Substitutions in an antibody Fv against a mycobacterial amidohydrolase

Our target is an amidohydrolase family protein from Mycobacterium, possibly a single domain of it: MIGAGSVEGRALSHPDHDRIWSAFVEHGITPVFHVADQVRIFDDCWYPDDQSGDLVPATEAVFLWVPPALALTDLILHGVFDRHPRLRFGVVELSSAWVPQFLLLLDGASDFTTRLNGKPVAQLSRRPSEYFLEHVRVSSFSYEDPSS

Our starting Fv, numbered sequentially along each chain, is: VH: DVQLQESGPSLVKPSQTLSLTCSVTGDSIDNDLWSWIRKFPGNRLEYMGYVLLSGSTYYNPSLKSRISITRDTSKNQYYLDLNSVTTEDTATYYCANLNKGYWGQGTLVTVSA VL: DIVLTQSPATLSVTPGNSVSLSCRASQSVKEYLHWYQQKSHESPRLLIKYVDELESGIPSRFRGRGRGTRFRLSINSVETEDFGMYFCQQRHKNPRTFGGGTKLEIK

The two are predicted to dock like this:
């Protein structure tokens, strides 16, 4: 299980983490984002007071997809999957309802910035959505099920 | 098990539009690369393009102005339209999902006057 | 486009013997190199993904190796059901491309 936030002030895509990804691939391990366990990535003013005792406040539940989507955007657009073609990620405890719109935004933003800047987004060989569909699985289950 | 089945005409005249249907059974058209691939006489394979669940597409640049791939999730089908065909478009056409490793049986389409 | 060159074009073998098929890419495809088998009147079947990962249900006599631009498919002790066409495919860059194929036939 891994967090979507920075590690020691570095994004997951930072080249210093390539040794970690290589180790996961070598040992056949799939890192997984547990959306309910992610750290807060937005300003504190958007999070409700913890006095409610709720495990997952309703406001946070609407945006549970955002921390893993941000981390995966970072990994994809910085070419981590081309450096590690067998690396896979899972997103668990979340339905896949957010994925179609996310893929449209991911490719659309990439196309827009390519046209604006006159050069490709990073050194990707394929559309960002193709990397997601090859390397990422989304499941509503909270545990790894070999049948899913 | 997922099964893909191509359907459409086996003979098309030059300058017309080749239209094929892929019917998917055993699973829903999901977030994946729902593709068309063709095999020319002489065993040369060409990747034509894909459509995503969202309707977003990719087309091989060699076909870009002539090709359209669409889907209808309510029928669990996706489609190929290839405009302005010539005899060089004669091939066996496959629908495929490469990430899942599934291919249809293929349908031979002959382009002839 | 990335060109995949397969050799030999035809390979004749007596069942029981082992063979090796070559696939060369015009530029690096990293590990996005896959192998398909196509028997007469059948659809292509995925044998090996990512250079050397056997697809579920594929016999262990099939083995892939290589990296970058040079790849090989080996079949140890060829069986009669193995005869047919073999294609390599790259999925590193669009458009995805296939090799010209190697026909494996009985000697």
């Amino acid at each position: 299980m891994i967090g979507a936030g920075s590690v020691e002030g570095r994004a997951l895509s930072h080249p210093d983490h390539d040794r970690i990804w290589s180790a996961f691939v070598e040992h056949g391990i799939t890192p997984v984002f547990h959306v309910a366990d992610q750290v807060r990535i937005f300003d504190d003013c958007w999070y409700p007071d913890d006095q409610s005792g709720d495990l997952v406040p309703a406001t946070e539940a609407v945006f549970l997809w955002v921390p893993p989507a941000l981390a995966l955007t970072d990994l994809i657009l910085h070419g981590v999957f081309d450096r590690h073609p067998r690396l896979r990620f899972g997103v668990v405890e979340l339905s896949s309802a957010w994925v179609p719109q996310f893929l449209l935004l991911l490719d659309g933003a990439s196309d827009f910035t390519t046209r604006l800047n006159g050069k490709p987004v990073a050194q990707l060989s394929r559309r960002p959505s193709e990397y997601f569909l090859e390397h990422v699985r989304v499941s509503s289950f909270s545990y790894e099920d070999p049948s899913s | 098990d997922v099964q893909l089945q191509e359907s459409g005409p086996s003979l098309v005249k030059p300058s017309q539009t080749l239209s094929l249907t892929c019917s998917v059974t055993g699973d829903s058209i999901d977030n994946d690369l729902w593709s068309w691939i063709r095999k020319f006489p002489g065993n040369r394979l060409e990747y034509m393009g894909y459509v995503l669940l969202s309707g977003s597409t990719y087309y091989n640049p060699s076909l870009k102005s002539r090709i359209s791939i669409t889907r209808d999730t309510s029928k669990n089908q996706y489609y190929l339209d290839l405009n302005s065909v010539t005899t060089e478009d004669t091939a066996t056409y496959y629908c495929a999902n490469l990430n899942k490793g599934y291919w249809g049986q293929g349908t031979l389409v002959t382009v002839s006057a | 486009d990335i060109v995949l060159t397969q050799s030999p074009a035809t390979l004749s073998v007596t069942p029981g013997n082992s063979v090796s098929l070559s696939c060369r890419a015009s530029q690096s495809v990293k590990e996005y190199l896959h192998w398909y088998q196509q028997k007469s009147h059948e659809s292509p079947r995925l044998l090996i993904k990512y250079v050397d990962e056997l697809e579920s249900g594929i016999p262990s006599r099939f083995r892939g190796r290589g990296r970058g631009t040079r790849f090989r498919l080996s079949i140890n002790s060829v069986e009669t059901e193995d005869f047919g066409m073999y294609f390599c495919q790259q999925r590193h860059k669009n458009p995805r491309t296939f090799g010209g194929g190697t026909k494996l036939e009985i000697k």

Every structure and binding effect here is predicted by computer, not measured.

We begin with L:E31K in CDR-L1 (L: and H: mark the binder's light and heavy chains; target residues have no prefix). L:Glu31 rests against Pro85 and forms a salt bridge with Arg86. The predicted interface is likely far worse than that of the template, our best design so far, which we keep. The variant has no reliable pose, but a lysine facing Arg86 would presumably turn attraction into repulsion.

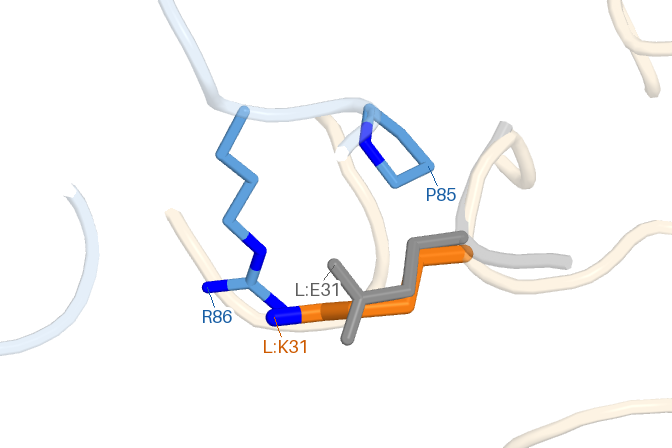
L:E31K is laid onto the template's pose beside Pro85 and Arg86, with the old side chain gray, the new one orange and target residues blue. The close-ups each come from a single predicted structure, whose polar contacts are dashed; the text goes by what most predictions agree on, which may be fewer bonds.

The next step is H:L52G in CDR-H2, where the leucine only grazes Ser129 and Leu133. Predicted binding is, tentatively, unchanged, and the template stays. Glycine makes no lasting contact, and contacts elsewhere with Pro100, Arg127 and Arg86 drop away. The leucine seems to contribute little.

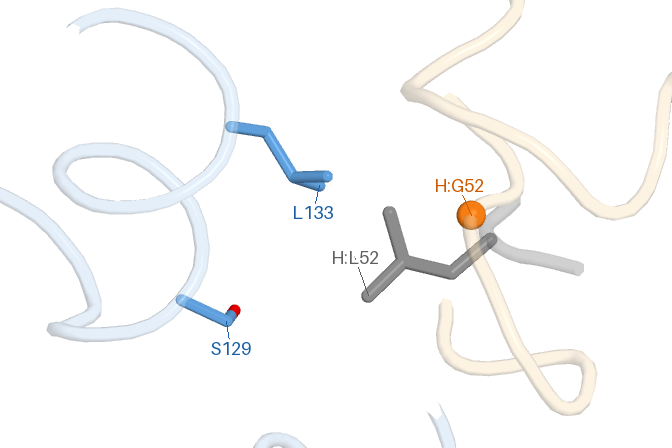
H:L52G is shown with Ser129 and Leu133.

Now take H:N31S in CDR-H1, where the asparagine lies against Val99 and Pro100. The prediction is a probably neutral change, so we leave it behind. Serine just brushes Leu133. H:Leu53 settles against Leu103 and Leu133, perhaps offsetting lost contacts, including that of H:Leu33 with Glu130.

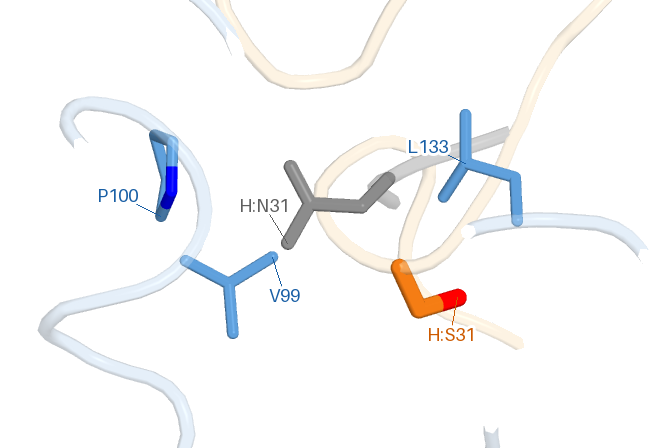
H:N31S is shown with Val99, Pro100 and Leu133.

In CDR-L3, L:R96N replaces an arginine that forms a salt bridge with Glu130 and sits close to Arg126. Think of it as a predicted upgrade to binding; it becomes our template. The asparagine has no steady partner on the target. Elsewhere, L:Glu53 packs against Arg86, and H:Ser56 loses its hydrogen bond to Arg127. Relieving the repulsion between two arginines is plausibly worth more than the salt bridge given up.

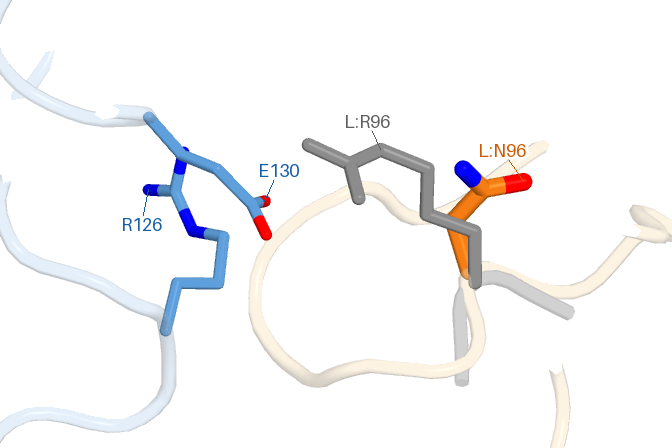
L:R96N is shown with Arg126 and Glu130.

In the same loop we try L:R91Y, where the arginine has a backbone hydrogen bond with Arg126. With this substitution, the Fv is expected to grip the target far worse, so L:Arg91 stays. Tyrosine keeps that bond, but neighboring L:His92 loses its own backbone bond to Arg126, and L:Glu53 no longer packs against Arg86. The ring may disturb how the loop sits.

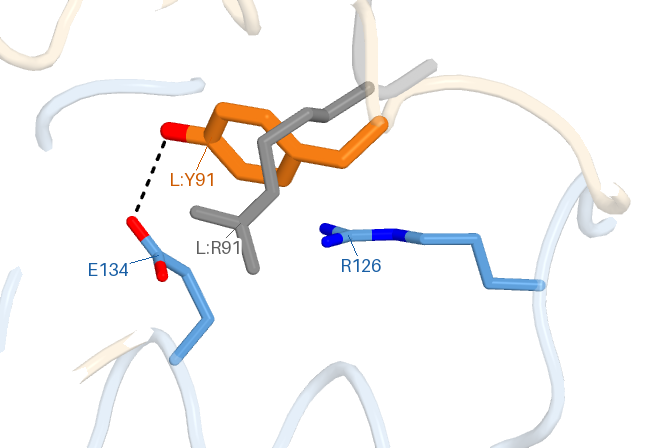
L:R91Y is shown with Arg126 and Glu134.

Moving to CDR-L2, we have L:Y50F. This tyrosine lies against Pro85, Arg86, Arg88 and Glu134, hydrogen bonds to the latter two, and has a backbone bond with Arg86. The modelled interface is likely worse than the template's, and we keep the tyrosine. Phenylalanine retains only the packing against Arg88 and Glu134, while L:Glu53 loses its salt bridge to Arg86. The hydroxyl appears to secure the loop on this charged patch.

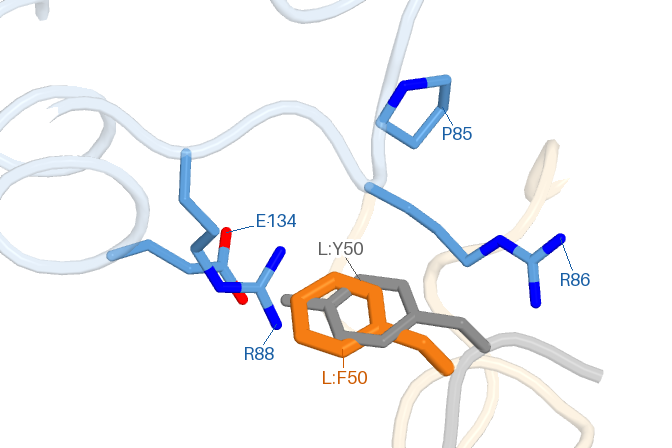
L:Y50F is shown with Pro85, Arg86, Arg88 and Glu134.

Back in CDR-L1, consider L:Y32L. The tyrosine hydrogen bonds to Asp82, Arg126, His135 and the backbone of Phe81, and packs against Pro85, Arg126 and Glu134. Computed binding is, tentatively, much reduced, so the template stands. Leucine touches only Pro85, and new contacts elsewhere with Arg127 and Asp82 do not compensate. A shorter, nonpolar side chain presumably leaves this polar site unsatisfied.

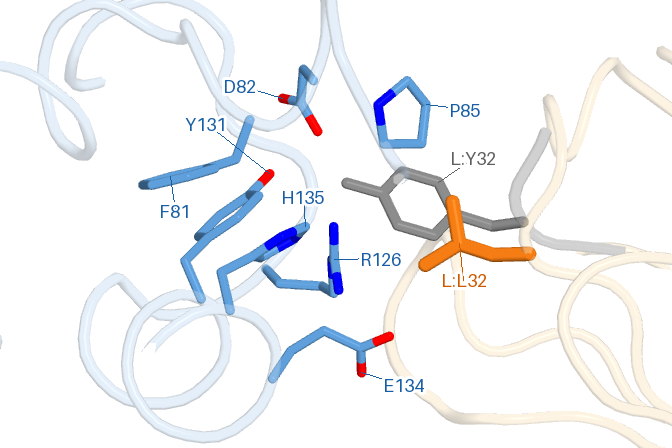
L:Y32L is shown with neighbors including Phe81, Asp82, Pro85, Arg126, Glu134 and His135.

H:N99S takes us to CDR-H3, where the asparagine hydrogen bonds to the backbone of Leu133. By prediction this is probably a worse binder, and we set it aside. Serine holds no stable contact, likely because it is too short to reach that backbone.

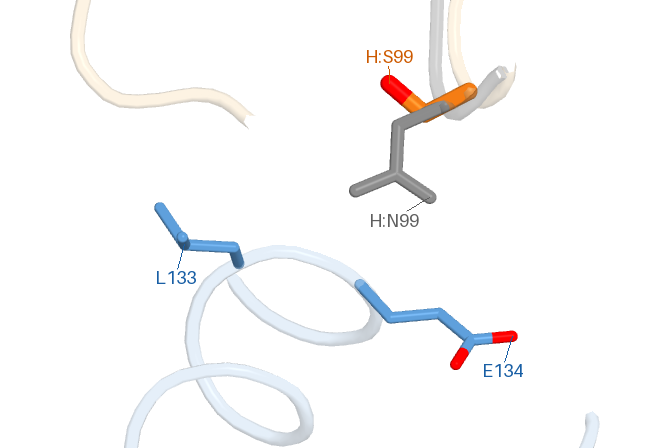
H:N99S is shown with Leu133 and Glu134.

Next comes H:Y50F in CDR-H2, where the tyrosine both leans on Glu130 and hydrogen bonds to it. Think of this as a large predicted downgrade, which leaves the template as it is. No dependable pose emerges, so we cannot inspect new contacts. Since only the hydroxyl is removed, its bond to the carboxylate looks important.

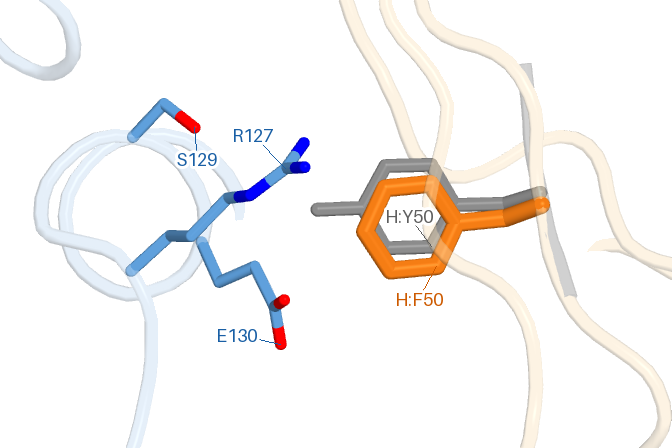
H:Y50F is laid onto the template's pose beside Arg127, Ser129 and Glu130.

In CDR-L2, L:D52Q replaces an aspartate that forms a salt bridge with Arg86. The Fv is predicted to hold the target far more weakly, so the aspartate remains. Here too the variant cannot be placed with confidence. Glutamine can hydrogen bond but is neutral, which suggests that Arg86 needs a negative partner here.

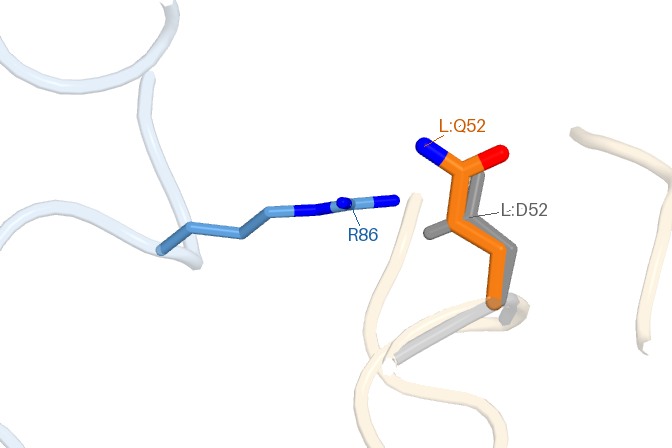
L:D52Q is laid onto the template's pose beside Arg86.

With H:Y50T we return to the tyrosine that packs against and bonds to Glu130. The computed interface is likely far worse than that of the template, which we retain. There is no trustworthy pose to examine. Threonine has a hydroxyl, but much nearer the backbone; together with the phenylalanine result, this suggests the position needs both the hydroxyl and the ring's reach.

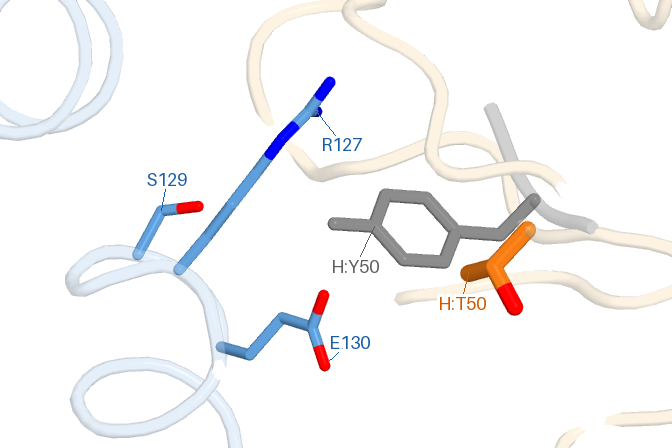
H:Y50T is laid onto the template's pose beside Arg127, Ser129 and Glu130.

Now consider L:Y32R. Recall that this tyrosine bonds to Phe81, Asp82, Arg126 and His135 and lies against Pro85, Arg126 and Glu134. Predicted binding is, tentatively, improved, and the substitution joins L:R96N in the template. Arginine preserves that packing and the bonds to His135 and the Phe81 backbone, and forms salt bridges with Asp82 and Glu134. H:Ser56 also regains its bond to Arg127. Unlike leucine, arginine is long and polar, and pairing with both acids plausibly outweighs its closeness to the positive Arg126.

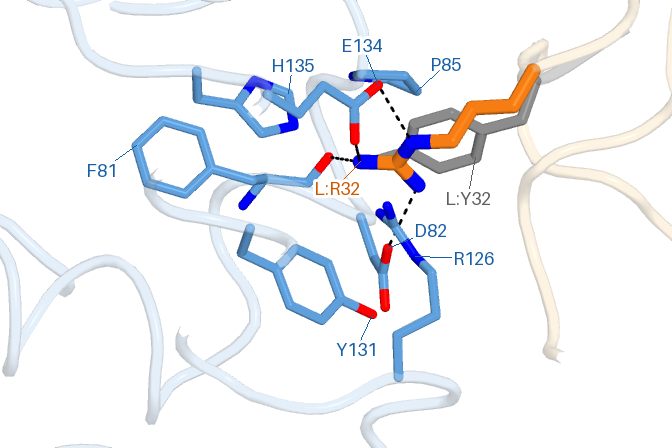
L:Y32R is shown with neighbors including Phe81, Asp82, Pro85, Arg126, Glu134 and His135.

The following step is L:N94S in CDR-L3, where the asparagine hydrogen bonds to Glu130. As modelled, it is probably neutral, and we do not carry it forward. The serine instead makes a backbone-to-backbone hydrogen bond with Ser125, so one bond may stand in for the other.

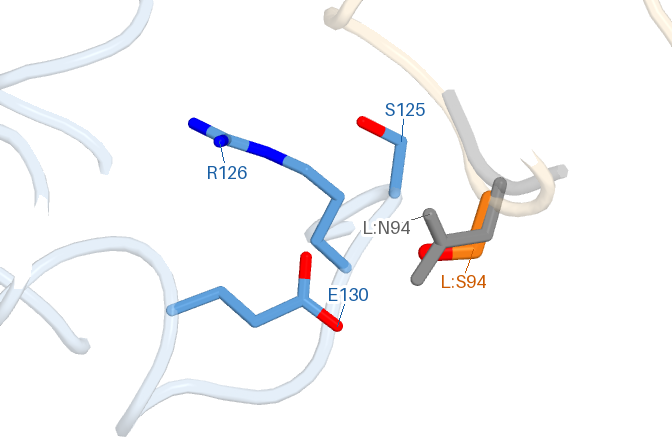
L:N94S is shown with Ser125, Arg126 and Glu130.

In CDR-H2, H:S56A replaces the serine that hydrogen bonds to Arg127. Think of it as neutral for predicted binding; the template is unchanged. Alanine merely skims Leu104. The serine's bond has come and gone through earlier steps, so it is probably dispensable.

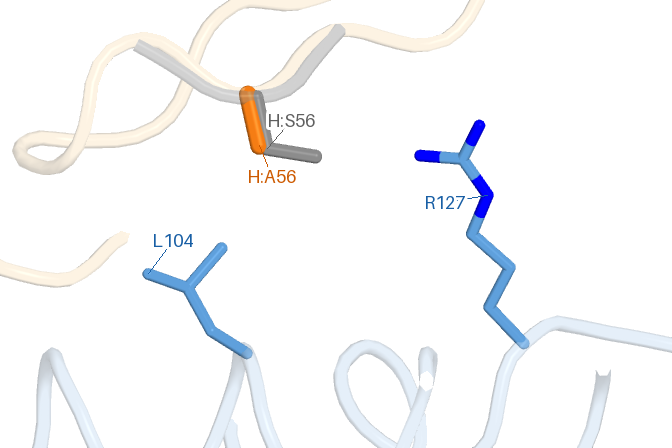
H:S56A is shown with Leu104 and Arg127.

We revisit L:R91Y on the template that now carries L:Arg32, where L:Arg91 only grazes Arg126. The Fv is expected to grip the target worse, so the arginine stays. Tyrosine now packs against Glu134 and hydrogen bonds to it, but L:Glu31 and L:Arg32 lose their packing against Pro85, and L:His92 again loses its backbone bond to Arg126. That recurring loss suggests the ring unsettles its neighbors, even when it gains contacts itself.

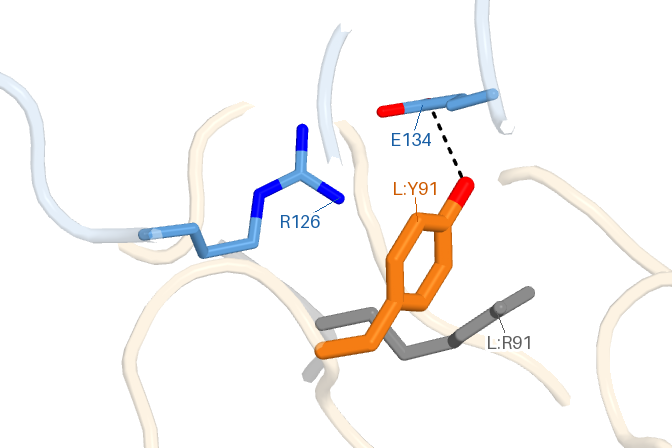
L:R91Y is shown on the updated template with Arg126 and Glu134.

The best design overall carries L:R96N and L:Y32R and is predicted to bind better than the start, with moderate confidence in its modelled interface: VH: DVQLQESGPSLVKPSQTLSLTCSVTGDSIDNDLWSWIRKFPGNRLEYMGYVLLSGSTYYNPSLKSRISITRDTSKNQYYLDLNSVTTEDTATYYCANLNKGYWGQGTLVTVSA VL: DIVLTQSPATLSVTPGNSVSLSCRASQSVKERLHWYQQKSHESPRLLIKYVDELESGIPSRFRGRGRGTRFRLSINSVETEDFGMYFCQQRHKNPNTFGGGTKLEIK

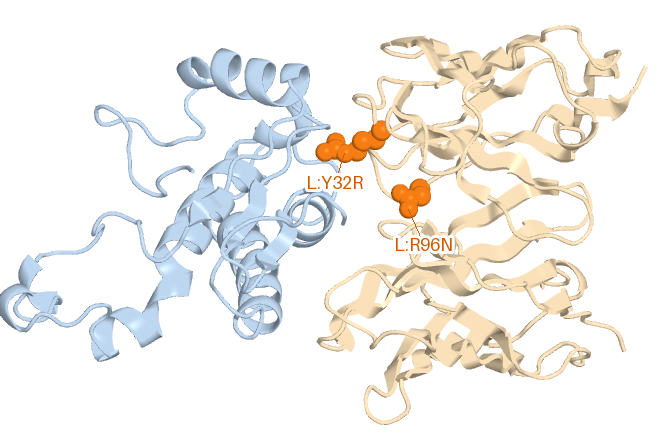
The whole complex is shown with the target pale blue, the binder pale orange, and the side chains from L:R96N and L:Y32R as orange spheres.

So what does this target want? The predictions favor matching its charges locally: acids at L:31 and L:52 facing Arg86, and a long hydrogen bond donor at L:32, with arginine the best of those tried against Asp82 and Glu134. At L:96, near Arg126, they prefer neutral asparagine to arginine. They also favor polar groups with enough reach: H:Tyr50 for Glu130, L:Tyr50 for Arg88 and Glu134, and H:Asn99 for the Leu133 backbone.

Positions H:31, H:52, H:56 and L:94 appear to tolerate the smaller residues tried. The predictions warn against reversing the charge at L:31 or removing it at L:52, replacing either chain's Tyr50, shortening H:Asn99, and placing leucine at L:32 or tyrosine at L:91.